The target is a glutathione S-transferase family protein from Paracoccaceae, and the binder is a 76-residue minibinder.

Target sequence: MPTLFHSPDSRSSLMVAPIDELDADVDIVEVTICWQDGSGGPDARNPHPEKKVPFLIDGEDSIRERGATTVYLTDMFPKARMAPLPGEPGRGDYLSWLFYYQGVMEPVILLHWAQLDHPALQGRLGSFSAVTDRLSEALQDHPFCCHQVKTSLALPFRNVAAGADER

Starting binder: GRTLTIEELAEKLERKIEKLRRYEDENPDPEFPGSRAILIQMREAIDLMFRLFYSDDDPAYRRFMRRVREKLRAAR

Structure prediction before any mutation:
Amino acid sequence: MPTLFHSPDSRSSLMVAPIDELDADVDIVEVTICWQDGSGGPDARNPHPEKKVPFLIDGEDSIRERGATTVYLTDMFPKARMAPLPGEPGRGDYLSWLFYYQGVMEPVILLHWAQLDHPALQGRLGSFSAVTDRLSEALQDHPFCCHQVKTSLALPFRNVAAGADER
Amino acid sequence: GRTLTIEELAEKLERKIEKLRRYEDENPDPEFPGSRAILIQMREAIDLMFRLFYSDDDPAYRRFMRRVREKLRAAR
């Protein structure tokens, strides 16, 4: 049974909802962390080398990054069918969105909020408007965000697996 | 094109989740997995935007958290 080290009201709280939605048999241990306002502190019970959360232990495996933890858990608990497994249709879209969030959206949103602007950052990560445009495009009037596409006007988006892959 | 507001993105996400829920209700045993984990990534981005730009007790943020979380839960 894997163990998640977690701190309430941190970004690790985003793992609690997926664990519940996966019906995952995960032991949750609440630990303290250092907050930006100087409150809190490191917790000796947290085995993370930097005393950060989330941190997942599964036997001999240590999983740090939230994106890696998410894939690890969706692969381990497939019964909820929250995400495509390796070899299933849509797996590439799932991994792409997962890494897009952690590698592009989160940093771009934070930089925008912090009013940090530099040509090197813009060139490598893109802009806040590019993130919102990407989200808006993905959230258009379609039942799914992955490669499954259905264009039948009589049965809008009811059977995406039978939809044509048009390019 | 104009940049969409955080609230406009949240509304689009809510509509997308509702369409997914209807699809899943009509296909209770589909061979293919749903898109919930992908929609969760988008929820995390919009949630981060709300957390940074809105107060915790803003009605728009509280509505987003309640409605989106409830609609993304997997069938059991």

The binder's second helix lies along a largely hydrophobic target surface running from Y94 to W113. Its first helix rests against target L135, S136 and L139, and its third forms a salt bridge with target D20. All structures and outcomes here are computed, not measured, and may be mistaken. Each step makes substitutions in the best binder so far, called the reference.

Step 1. Binder K19 forms a salt bridge with target D141, while binder S35 has no steady partner. What do K19R and S35E do to affinity?

Result: They raise predicted affinity, and both enter the reference. R19 keeps the bridge and also presses against target D141. E35 nestles against target F144 and hydrogen-bonds to the backbone of C145 and C146. Either longer side chain may help by reaching more of this region.

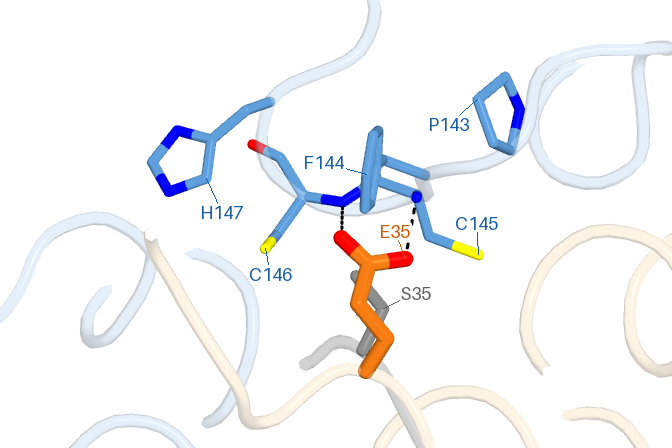
S35E beside target F144, C145 and C146, with the old side chain gray, the new one orange and target residues blue. Only one of the repeated predictions is pictured each time, with dashes for its possible hydrogen bonds; the text counts only contacts that most of the models share.

Step 2. Binder K12 touches target L139, and binder R36 meets target M82 and E21. Where does a K12Q, R36L variant stand?

Result: Behind the reference in predicted binding. Q12 still touches target L139. L36 gains a backbone hydrogen bond with target M82 but gives up a salt bridge to E21, possibly a poor trade.

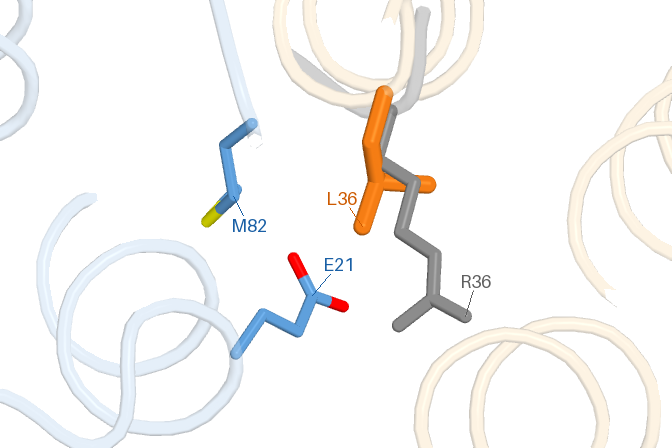
R36L with target E21 and M82.

Step 3. Binder L4 rests on target S136. Binder A37 sits against target A83 and Y94, sharing a backbone hydrogen bond with M82. Should we expect L4Q and A37R to boost binding?

Result: No, expect a steep decline. Q4 hydrogen-bonds to target S136 and R37 pairs with target E21, but the binder shifts, losing alanine's backbone bond and its contacts with target A83 and Y94. Arginine is probably too bulky here.

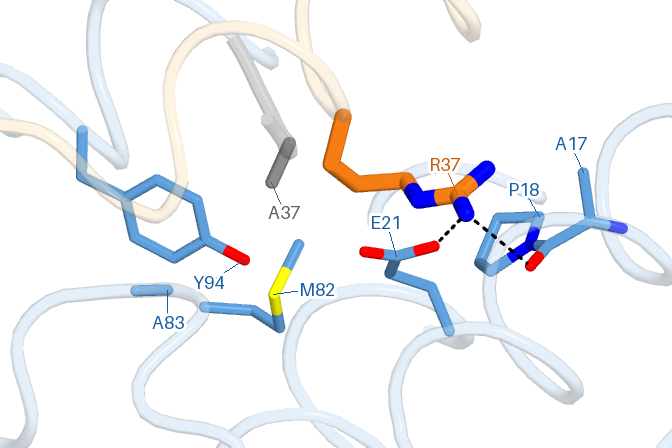
A37R among target E21, M82, A83 and Y94.

Step 4. Binder G34 shares a backbone hydrogen bond with target R81, and binder L72 grazes target E21. Would G34A with L72I improve the design?

Result: No, a predicted setback. A34 touches target R81 and A83 without that bond, and I72 has no lasting contact. Either loss could be responsible.

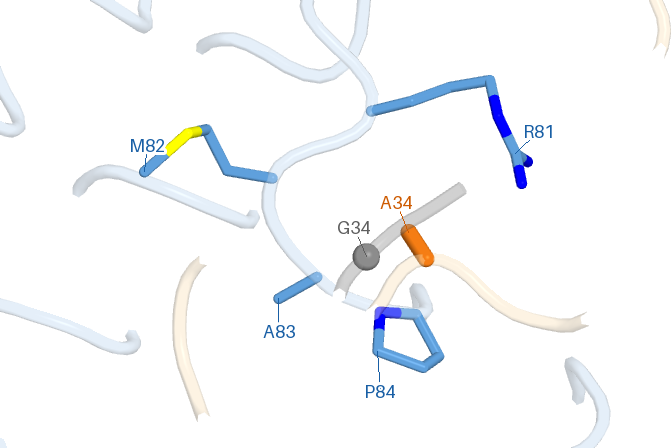
G34A near target R81, A83 and P84.

Step 5. Binder R36 contacts target E21 and M82, while binder Q41 lies on target W97 and L98. True or false: an R36Q, Q41H variant binds about as well as the reference?

Result: False; it is predicted to bind far worse. No reliable binding arrangement emerges, so contacts cannot explain why. Losing arginine's charge or forcing in a rigid, polar ring might contribute.

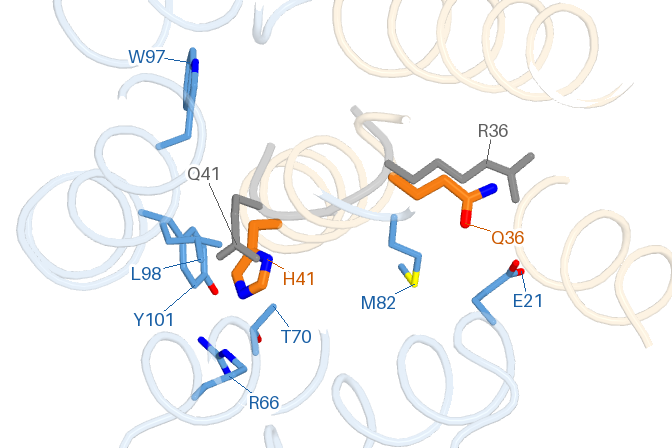
Q41H and R36Q with target E21, M82, W97 and L98.

Step 6. Binder K16 hydrogen-bonds to the target backbone at Q140, H142 and F144. Binder M42 nests among target W97, L135, A138, L139 and C145. How do K16Y and M42L affect affinity?

Result: They lower predicted affinity sharply, leaving the binder's placement uncertain. Tyrosine probably cannot reproduce lysine's hydrogen bonds, and branched leucine may fit less well than flexible methionine.

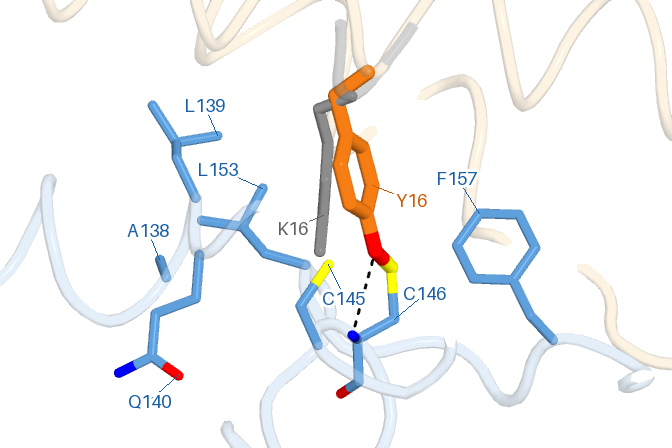
K16Y beside target L139, Q140 and C145.

Step 7. Binder L13 touches target L139, and binder Y23 leans on target F144 and F157. Where do L13V and Y23T put the design?

Result: Far behind the reference in modelled binding. The binder shifts; V13 still reaches target L139, but T23 only brushes target H147. Lost aromatic packing is a plausible cause, though both side chains shrink.

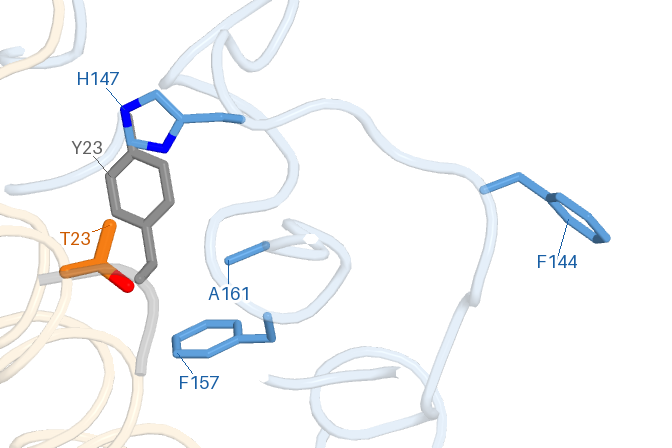
Y23T with target F144, H147 and F157.

Step 8. Binder I38 covers target D93, Y94 and W97, while binder I46 skims target L135 and L139. Are I38V and I46V likely to strengthen binding?

Result: No, expect a decline. V38 no longer reaches target D93, and V46 makes no steady contact. Each valine is a carbon smaller, which probably loosens the fit.

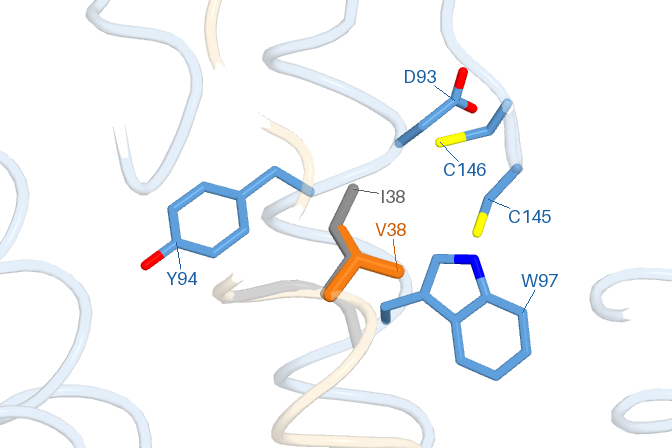
I38V against target D93, Y94 and W97.

Step 9. Binder E31 has no regular target partner, and binder L72 just reaches target E21. Would adopting E31N and L72E be an improvement?

Result: No, a setback is predicted. N31 stays unengaged and E72 hydrogen-bonds to target S13, while the first helix loses some packing against target T132, L139 and D141. A new negative charge near target D20 and E21 may be unwelcome.

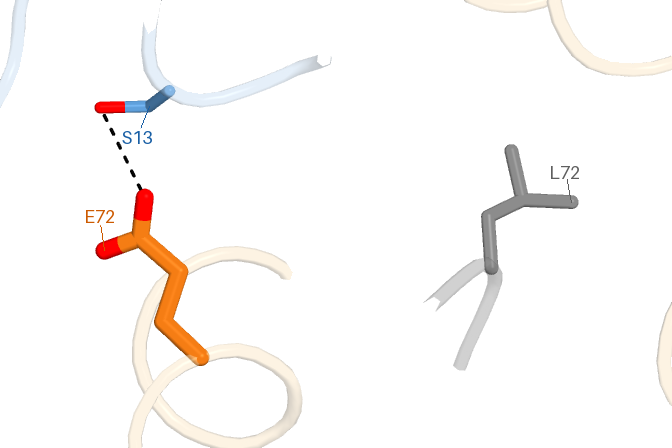
L72E near target S13, with the old binder laid onto the new pose.

Step 10. Binder G34 bonds to the backbone of target R81, and binder Q41 contacts target W97 and L98. True or false: G34A with Q41I leaves binding about equal?

Result: False; predicted binding improves, and this variant becomes the reference. A34 now touches target P84 and G90, while I41 fits against target Y94, W97, L98 and Y101. A hydrophobic side chain plausibly suits this aromatic patch better than an amide. G34A also appears in the weaker step 4 variant, but neither substitution is tested alone.

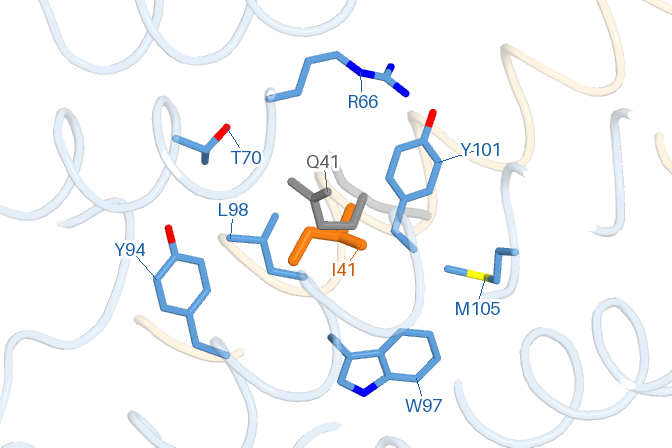
Q41I among target Y94, W97, L98 and Y101.

Step 11. Binder I41 occupies that patch, and binder M49 lies against target I109 and F128. What happens to affinity with I41F and M49G?

Result: Predicted affinity falls steeply, with no dependable structure to inspect. Phenylalanine may crowd the patch, while glycine removes a packing side chain and tends to destabilize helices.

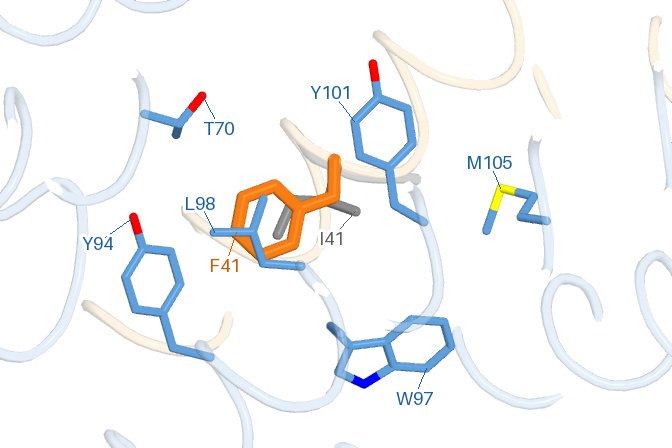
I41F with target Y94, W97, L98 and Y101.

Step 12. In the current reference, binder E35 touches target L153, and binder I38 touches target D93 and W97. How does an E35D, I38S variant compare?

Result: It trails the reference in predicted binding. D35 meets target P84 instead, S38 keeps only target W97, and binder A34 loses its contacts. As in step 8, shrinking position 38 may sacrifice hydrophobic packing.

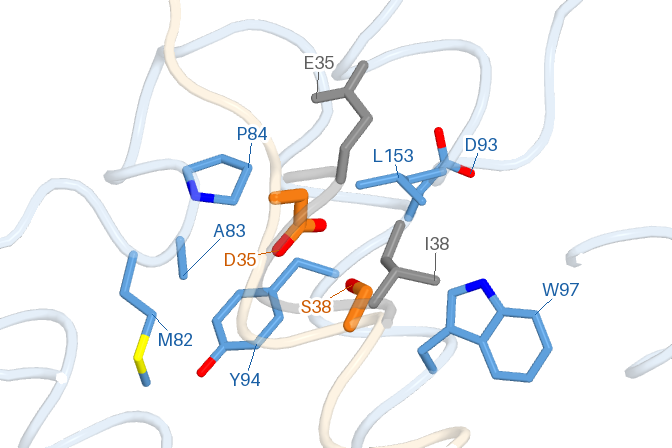
E35D and I38S near target P84, D93, W97 and L153.

Step 13. Binder E44 rests on target L14 and Y101, and binder M49 on target I109 and F128. Should E44V and M49F give a boost?

Result: No, expect weaker binding. V44 keeps the same partners, but F49 misses target I109, and binder R43 loses its salt bridge to target E21. A rigid ring may follow this surface less well than methionine.

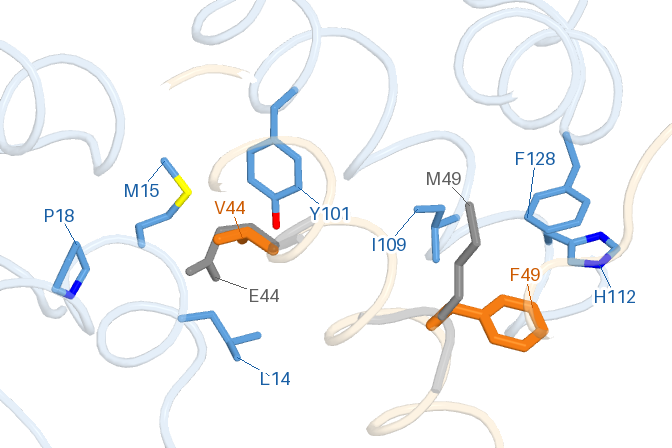
E44V and M49F with target L14, Y101, I109 and F128.

Step 14. Binder I41 contacts target Y94, W97, L98 and Y101, while binder R43 pairs with target E21. Would I41L and R43K make a better binder?

Result: No, a computed setback. L41 loses target Y94, and K43 finds no steady partner. Although both substitutions preserve chemical character, branching or reach seems to matter.

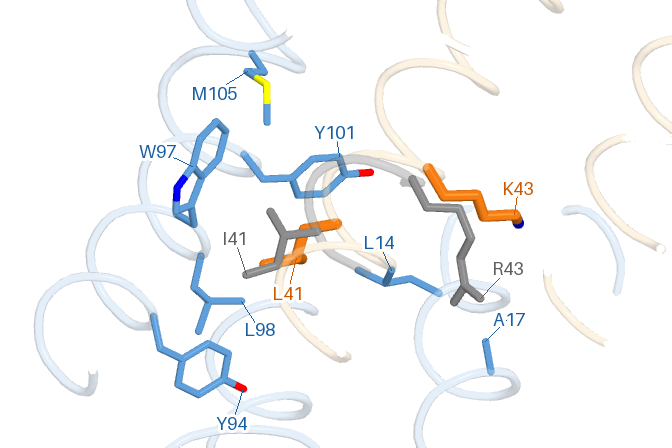
I41L and R43K near target L14, Y94, W97 and Y101.

Step 15. Binder L4 touches target S136, and binder L52 touches target I109, L110 and W113. True or false: an L4F, L52S variant binds about as well as the reference?

Result: True, they are predicted to bind about equally, and the reference stays. F4 adds a backbone hydrogen bond to target S136 and reaches Q140, while S52 retains only target W113. Gain and loss may cancel, or both positions may be tolerant.

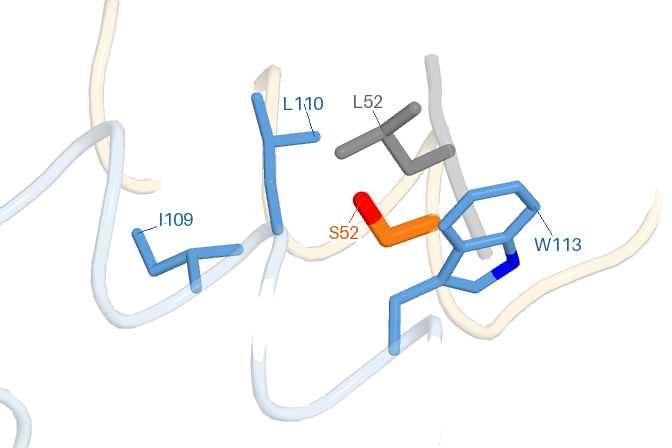
L52S beside target I109, L110 and W113.

The best design is the step 10 variant, carrying K19R, G34A, S35E and Q41I. It is predicted to bind far better than the starting design.

Final binder: GRTLTIEELAEKLERKIERLRRYEDENPDPEFPAERAILIIMREAIDLMFRLFYSDDDPAYRRFMRRVREKLRAAR

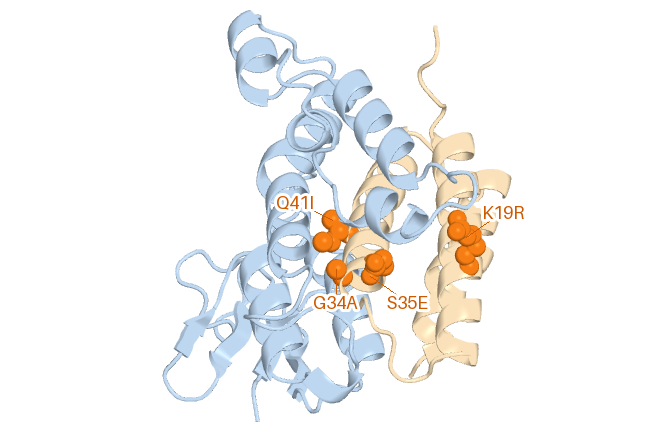
The final complex, with the target pale blue, the binder pale orange and side chains that differ from the start as orange spheres.

Because substitutions come in pairs, lessons about single positions are inferences. The predictions favor a second helix with a closely fitted hydrophobic face: isoleucines at 38 and 41 around target W97, flexible methionines at 42 and 49, and a small residue at 37. Alanine at 34 works alongside I41. Around this core, they favor long charged binder residues: K16 at the backbone of target Q140, R19 opposite target D141, R43 opposite target E21, and E35 and R36 nearby. They argue against rings at 41, bulk at 37, an acid at 72, and trimming binder Y23, I38 or M49.